The target was a BON domain-containing protein from Actinomycetes.

Target sequence: MPEATYQVRVSGVIPDELLAELHDLTVSVEPPETVLHGSLPDQSAVVGLISRIHGLGLRLIEVRRLPAPEGPGGF

Starting antibody Fv, numbered sequentially along each chain: VH: QVQLVQSGAEVKKPGSSVKVSCKASGGTDGIYNVSWVRQAPGQGLEYLGEVVELSGWANYNKKFKGRVTITADKSTSTAYMELSSLRSEDTAVYYCARELRLYDEGDESPLYWGQGTMVTVSS VL: DVVMTQSPLSLPVTLGQPASISCRSSQSVTTSEGIHYLNWFQQRPGQSPRRLIYKASNRASGVPDRFSGSGSGTDFTLKISRVEAEDVGVYYCMQGPHHPPTFGQGTKLEIK

Predicted complex (target, then binder):
């Protein structure tokens, strides 16, 4: 699976100390939800991210893979 | 094309425990969760909790957290729900529901239901 | 917990006529991005539930186009344009954004 951009949505708020560990991702904290957005190299990395937020009492709502670039030249 | 098969009906005494299994056939690639929902006879639906299969990440309805344990075995595509300290009001059909959590934007996330498991708690 | 209130609880309908079911939530189920995490389920007699509508207005795969959903915030509606005999059953709304997910009481649809 090639590198892609993901959006991970959870029900709940991620503690500030864990937010510091997510420095490679854009985090939007909008109660009752938190949205993580960023590029991940493969599905194993997505699973790793999910595992890192495991145990915070948050419920996984969805994980969306955003479309790959189109046409010549990428973007 | 995904089928969920639950373990058979159970008759239990008050104070005991029950463990219901939910095995998926097909749809083994991806990040899935399995939710557990129950329905007392003639009543509506009530969420107990869920687990993300791959990580074992579980979340519970706080009404049941002290009595319910939900787990998953990715290698067998089987999820389990265990309810302890059973009472007569726990008599219900217990359903598992499996949903793909990682999907491409624009797609529907598939959701599949098991056939239900009747658990009867009789004194 | 977010309370989901359905109306009516019993809905006798003449075959071929429209039906409408209301669902009201005690808190908004619409995200900051404007996504309505409101599902509708159908449970036919003796069967497991089946998702009809997700994200308030999207029909799930295999659901006939006579089913439609609408609404936002706290007020949602499921409509059946022309009720058929196979539509008999209980219909539930469900919210996802607030933990725990919660269901409405159910609306029993019957052919009169």
């Amino acid at each position: 699976m090639p590198e892609a951009t993901y959006q991970v949505r959870v029900s709940g708020v991620i503690p500030d100390e864990l937010l510091a560990e997510l420095h490679d991702l854009t985090v939007s904290v909008e109660p009752p939800e938190t949205v993580l957005h960023g590029s991940l190299p493969d599905q194993s990395a997505v699973v790793g991210l999910i595992s890192r937020i495991h145990g915070l009492g948050l419920r996984l709502i969805e994980v969306r893979r955003l479309p790959a670039p189109e046409g010549p030249g990428g973007f | 094309q995904v089928q969920l098969v639950q373990s058979g009906a159970e008759v239990k005494k008050p104070g005991s425990s029950v463990k219901v299994s939910c095995k998926a056939s097909g749809g083994t690639d991806g990040i899935y969760n399995v939710s557990w929902v129950r329905q007392a006879p003639g009543q509506g639906l009530e969420y107990l909790g869920e687990v993300v299969e791959l990580s074992g990440w579980a979340n519970y309805n706080k009404k049941f957290k002290g009595r319910v344990t939900i787990t998953a075995d990715k290698s067998t595509s089987t999820a389990y729900m265990e309810l302890s300290s059973l009472r007569s009001e726990d008599t219900a059909v217990y359903y598992c529901a499996r949903e793909l959590r990682l999907y491409d934007e624009g797609d529907e996330s598939p959701l599949y239901w098991g056939q239900g498991t009747m658990v009867t708690v009789s004194s | 917990d977010v309370v989901m209130t359905q109306s009516p609880l019993s809905l006798p309908v003449t075959l071929g006529q429209p039906a409408s079911i209301s669902c009201r939530s005690s808190q908004s189920v619409t995200t900051s991005e404007g996504i309505h995490y409101l599902n509708w389920f159908q449970q036919r007699p003796g069967q497991s539930p089946r998702r009809l509508i997700y994200k308030a207005s999207n029909r799930a795969s295999g659901v006939p186009d006579r089913f439609s959903g609408s609404g936002s915030g706290t007020d949602f509606t499921l409509k059946i344009s022309r009720v058929e005999a196979e539509d008999v059953g209980v219909y539930y709304c469900m919210q996802g954004p607030h933990h725990p997910p919660t269901f409405g009481q159910g609306t029993k649809l019957e052919i009169k």

All structures and outcomes were computational predictions, assessed at the binding interface rather than measured.

## Design 1: heavy-chain L102Y

Following L102Y in CDR-H3, predicted binding to the target was reduced. Neither antibody could be placed reliably on the target, so no contact could account for the cost of the larger aromatic side chain. The starting sequence remained the current lead.

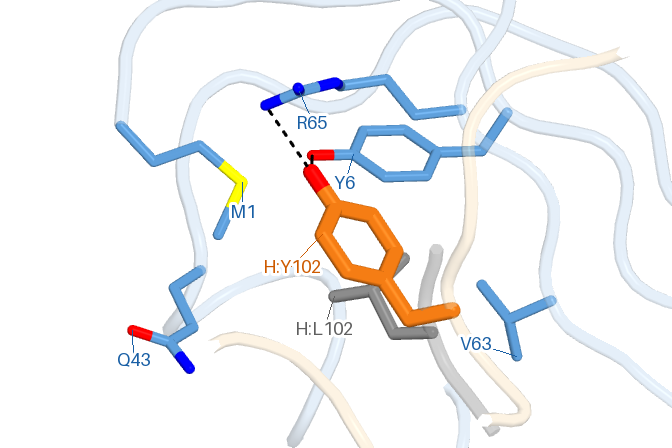
Heavy-chain L102Y, with the old side chain in gray, the new one in orange, and target residues including Tyr6, Gln43 and Val63 in blue. These views use one predicted model apiece and draw its polar contacts as dashes; the discussion ignores those that don't recur across predictions.

## Design 2: light-chain I35V

When I35V was applied to CDR-L1, computed binding stayed about flat. The mutation removed one carbon from a branched hydrophobic side chain, but the docking was too uncertain to interpret. Ile35 was retained.

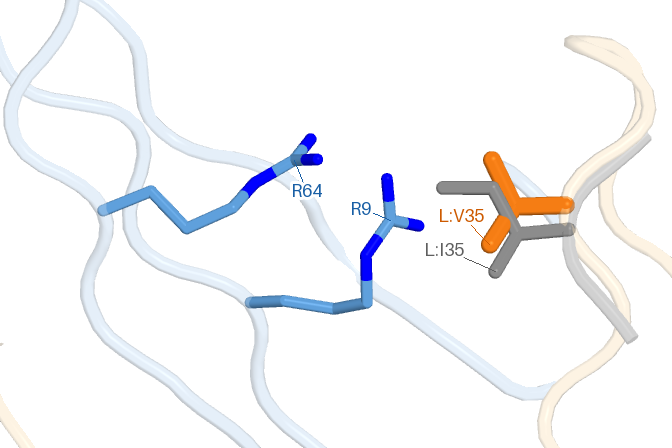
Light-chain I35V, with target Arg9 and Arg64.

## Design 3: heavy-chain R101S

With R101S in CDR-H3, the antibody was expected to bind less well. A long, positively charged side chain became a short polar one, although without a dependable model of the complex the cause remained open. The mutation was dropped.

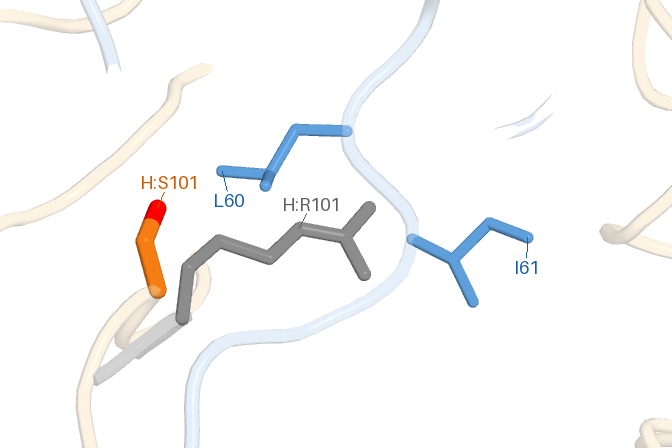
Heavy-chain R101S, with target Leu60 and Ile61.

## Design 4: light-chain Y37N

In the Y37N variant, modelled recognition of the target was poorer. A small amide replaced an aromatic ring in CDR-L1, but the binding geometry was again unresolved. The current lead kept Tyr37.

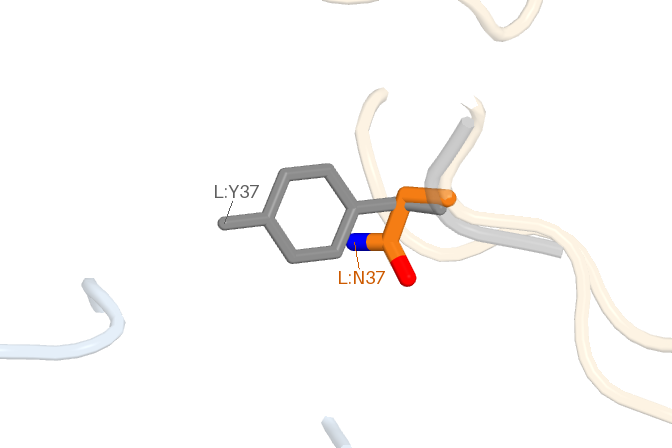
Light-chain Y37N, with the old antibody laid onto the new pose and no target residue close enough to draw.

## Design 5: light-chain P97L

Predicted binding, given P97L, rose. The antibody now took up a well-defined position, with Leu97 of CDR-L3 resting against target Glu33. Proline restricts the backbone and lacks an amide hydrogen, so its replacement may have helped the loop settle as well as adding packing surface. This design became the current lead.

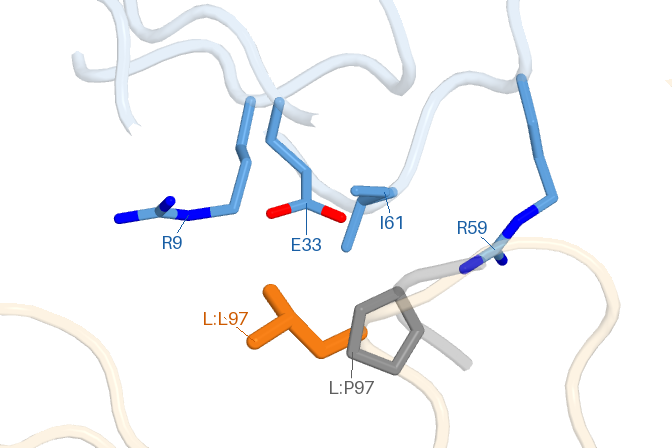
Light-chain P97L, with target Arg9, Glu33, Arg59 and Ile61.

## Design 6: heavy-chain R101L + light-chain H99N

Following R101L + H99N, computed binding was enhanced. Heavy-chain Arg101 had hydrogen-bonded to the backbone of target Ile61, but had also held a positive charge near target Arg59. Leu101 did neither, while preserving the packing against target Leu60 and the backbone pairing with target Val63. In CDR-L3, Asn99 lay against target Arg59 as histidine had. Elsewhere, heavy-chain Asn59 lost its hydrogen bond to the backbone of target Leu58.

Relief of charge repulsion was a plausible explanation, though neither mutation was tested alone. Both were carried forward.

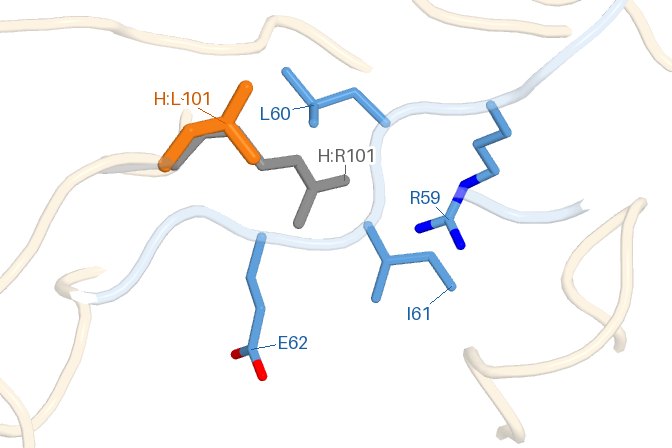
Heavy-chain R101L, with target Arg59, Leu60, Ile61 and Glu62.

## Design 7: light-chain Y37R

When Y37R was applied, predicted binding went down. Tyr37 had hydrogen-bonded to target Arg9 and Glu62 and packed against both, as well as target Ile61. Arginine formed salt bridges with target Glu33 and Glu62, but lost that packing and brought a like charge near Arg9. Together with the asparagine result, this suggested that a large, neutral ring suited this patch of mixed charge. Tyr37 stayed.

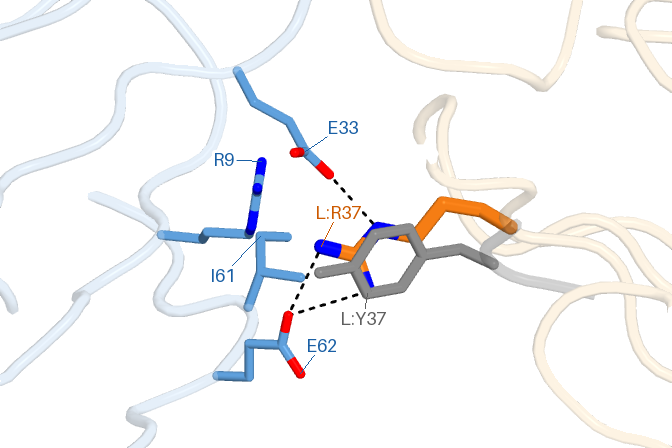
Light-chain Y37R, with target Arg9, Glu33, Ile61 and Glu62.

## Design 8: heavy-chain L102M

With L102M in place, the antibody was expected to bind about as well as the current lead. Methionine kept leucine's contacts with target Tyr6, Gln43 and Val63 and also reached Val46, while the backbone of heavy-chain Ser55 gained a hydrogen bond to target His54. The longer, more flexible side chain apparently offered no net advantage, and it was not adopted.

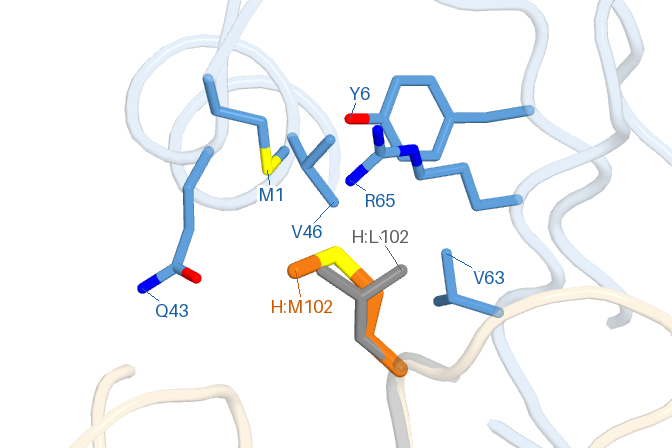
Heavy-chain L102M, with target residues including Tyr6, Gln43, Val46 and Val63.

## Design 9: heavy-chain Y103V + light-chain Y37R

In the Y103V + Y37R variant, predicted recognition was poorer. In CDR-H3, Val103 preserved the backbone pairing with target Val63 and Arg65 and the contact with Arg64, but lost tyrosine's hydrogen bond and packing with target Glu62. Light-chain Arg37 again formed salt bridges with target Glu33 and Glu62 close to Arg9, this time also touching Ile61.

New contacts from heavy-chain Leu102 and Ser109 to target Arg64, and from light-chain Thr31 to target Glu33, did not compensate. Because Y37R was unfavorable alone, the effect of Y103V remained uncertain. Neither was kept.

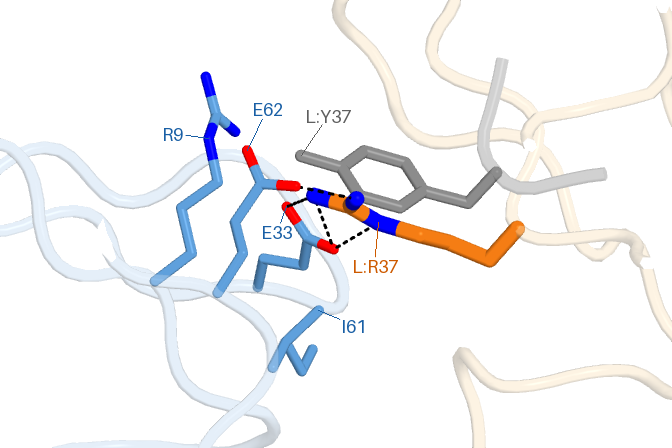
Light-chain Y37R in the double mutant, with target Arg9, Glu33, Ile61 and Glu62.

## Design 10: heavy-chain V52L + W57T

Modelled binding, given V52L + W57T in CDR-H2, rose. Trp57 had covered target Ile50, Ile53, His54, Leu58 and Leu60 and hydrogen-bonded to the Leu58 backbone, whereas Val52 had only grazed Leu60. Afterwards, Leu52 packed against target Ile50 and His54, and Thr57 met His54 through packing and a backbone hydrogen bond.

Heavy-chain Asn59 gained hydrogen bonds to the backbone of target Gly57 and Leu58, and heavy-chain Leu101 gained packing with target Val63, although heavy-chain Glu50 lost its salt bridge to target Arg59. Moving bulk from position 57 to 52 may have seated the loop better along the target helix. The pair entered the current lead with their separate contributions unknown.

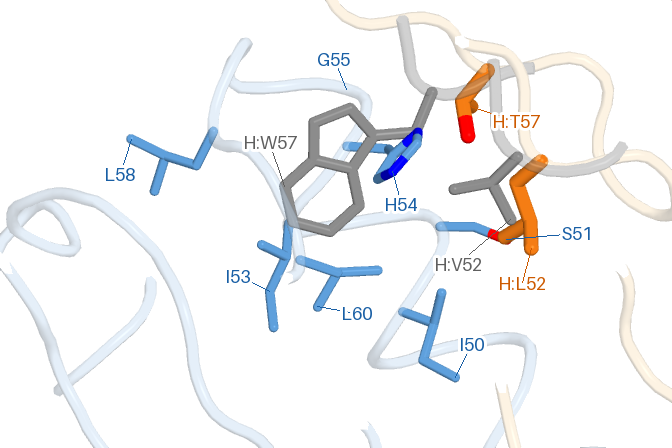
Heavy-chain V52L + W57T, with target residues including Ile50, His54, Leu58 and Leu60.

## Design 11: heavy-chain A58H

Following A58H in CDR-H2, predicted binding was essentially unaltered. Alanine had made only marginal contact with target His54, to which His58 formed a backbone hydrogen bond. Heavy-chain Asn59, however, lost its bond to the backbone of target Leu58, so the changes may have cancelled. Ala58 was retained.

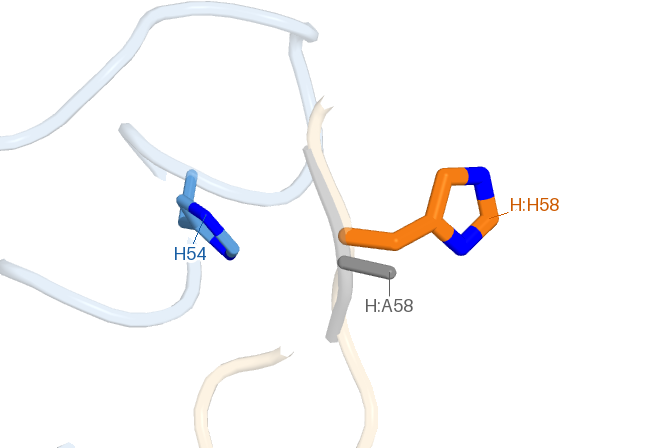
Heavy-chain A58H, with target His54.

## Design 12: heavy-chain L102I

When L102I was applied, computed binding stayed roughly flat. Isoleucine held the contact with target Val63 but lost that with Tyr6, while heavy-chain Glu105 gained packing against target Arg64. Position 102 thus seemed to tolerate medium-sized hydrophobic side chains, and leucine remained.

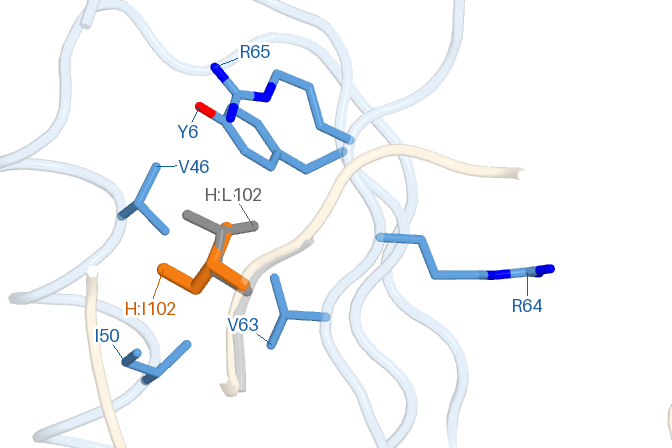
Heavy-chain L102I, with target residues including Tyr6, Val63 and Arg64.

## Design 13: light-chain E33Y + H98T

With E33Y + H98T in place, the antibody was expected to bind much as before. In CDR-L1, Glu33 had formed a salt bridge with target Arg9 while lying near the like charges of target Glu30 and Glu33. Tyrosine instead hydrogen-bonded to target Ser28. In CDR-L3, histidine's packing against target Pro32 gave way to glancing contacts with target Ser11, Pro32 and Arg59.

Heavy-chain Asn59 shifted its packing from target Arg59 to His54, and light-chain Asn99 gained a backbone hydrogen bond to target Ser11. Packing was lost between heavy-chain Ile31 and target Val47, and between light-chain Tyr37 and target Arg9. Gains and losses apparently balanced, and neither mutation was carried forward.

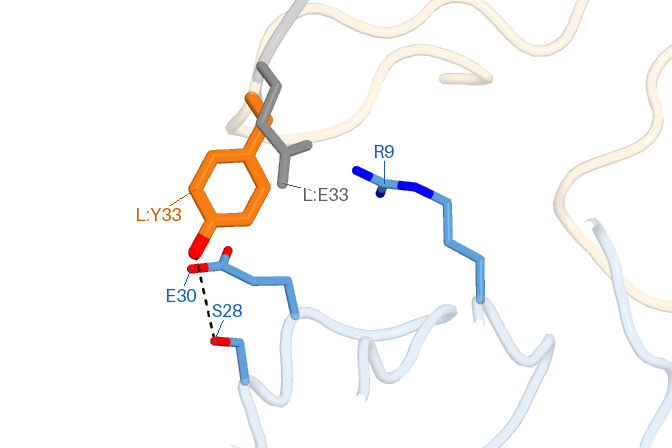
Light-chain E33Y, with target Arg9, Ser28 and Glu30.

## Design 14: light-chain T31G

In the T31G variant, predicted recognition was better. Thr31 of CDR-L1 had packed against target Glu33, whereas glycine scarcely reached target Glu30 and Glu33. Its neighbor, light-chain Ser32, gained a hydrogen bond to target Arg9 and a backbone hydrogen bond to target Glu33, and exchanged a hydrogen bond with target Glu30 for packing.

Glycine's small size and flexibility may have allowed this rearrangement, outweighing the loss of light-chain Tyr37's hydrogen bond to target Arg9 and heavy-chain Asn59's contact with target Arg59. The mutation joined the current lead.

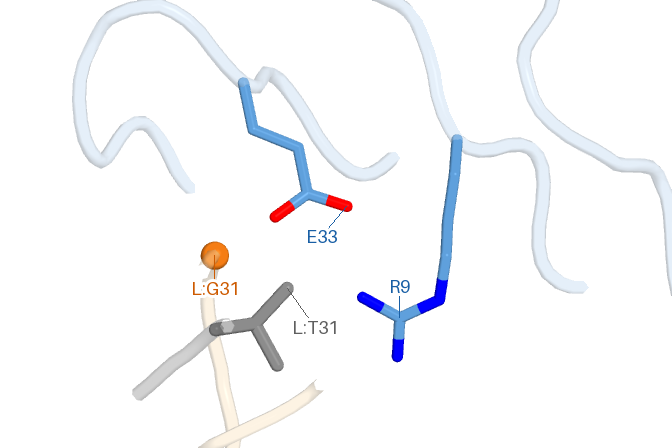
Light-chain T31G, with target Arg9 and Glu33.

## Design 15: heavy-chain N33I

Computed binding, given N33I in CDR-H1, rose. Both side chains merely brushed target His54, and the added packing lay elsewhere, between heavy-chain Leu101 and target Glu62. The contacts at position 33 did not explain the gain. The mutation was kept.

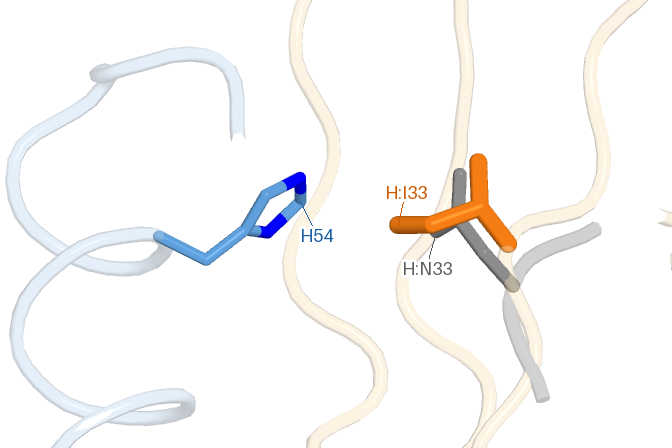
Heavy-chain N33I, with target His54.

## Design 16: heavy-chain L101E

Following L101E, predicted binding was reduced. Glutamate maintained the backbone pairing with target Val63 but lost leucine's packing against target Leu60, Glu62 and Val63. Light-chain Ile35 also lost contact with target Arg9, and light-chain Asn99 its hydrogen bonds to target Ser11, although heavy-chain Ile31 gained contact with target Val47.

Reversing the original charge near target Arg59 was therefore no substitute for leucine. Since serine had also fared worse than arginine, the position appeared to need substantial nonpolar surface. Leu101 was retained.

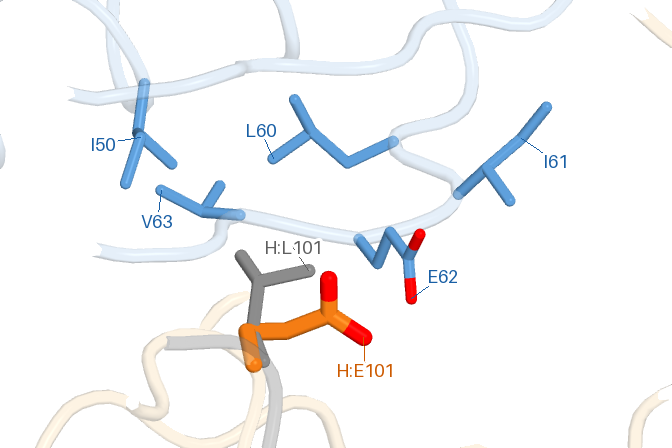
Heavy-chain L101E, with target Ile50, Leu60, Ile61, Glu62 and Val63.

## The resulting interface

Design 15 was the best overall and was predicted to bind far better than the starting antibody. It carried heavy-chain N33I + V52L + W57T + R101L and light-chain T31G + P97L + H99N.

Its sequence was: VH: QVQLVQSGAEVKKPGSSVKVSCKASGGTDGIYIVSWVRQAPGQGLEYLGEVLELSGTANYNKKFKGRVTITADKSTSTAYMELSSLRSEDTAVYYCARELLLYDEGDESPLYWGQGTMVTVSS VL: DVVMTQSPLSLPVTLGQPASISCRSSQSVTGSEGIHYLNWFQQRPGQSPRRLIYKASNRASGVPDRFSGSGSGTDFTLKISRVEAEDVGVYYCMQGLHNPPTFGQGTKLEIK

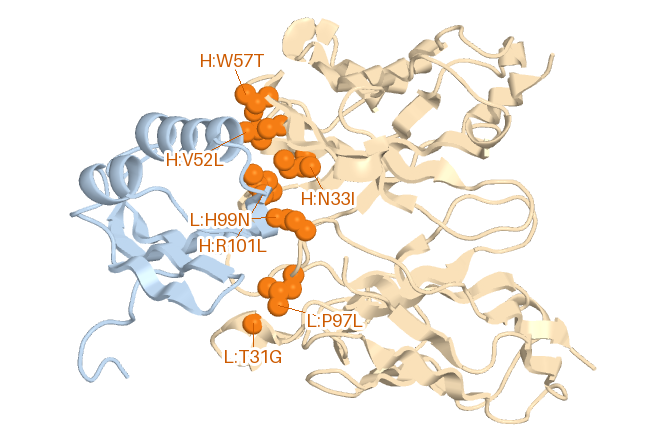
The whole final complex, with the target in pale blue, the antibody in pale orange, and side chains that differ from the start as orange spheres.

The predictions favored a CDR-H3 that paired its backbone with the target strand at Val63 and Arg65. On the heavy chain, this went with leucine at 101, a medium-sized hydrophobic residue at 102 and Tyr103 against target Glu62, while Asp104 and Glu105 formed salt bridges with target Arg65 and Arg64, respectively. Along the target helix bearing Ile50 and His54, the preferred heavy-chain combination was Leu52 with the small, polar Thr57, supported by hydrogen bonds from Glu50 and Asn59, with Ile33 at the margin.

On the light chain, the predictions favored glycine at 31 beside a hydrogen-bonding Ser32, a neutral aromatic at 37 against target Glu33 and Ile61, and leucine rather than proline at 97. Polar Asn99 engaged target Ser11 and Arg59. The choices to avoid were charged or small polar residues at heavy-chain 101, arginine at light-chain 37 and, on less certain structural grounds, asparagine at light-chain 37 or tyrosine at heavy-chain 102.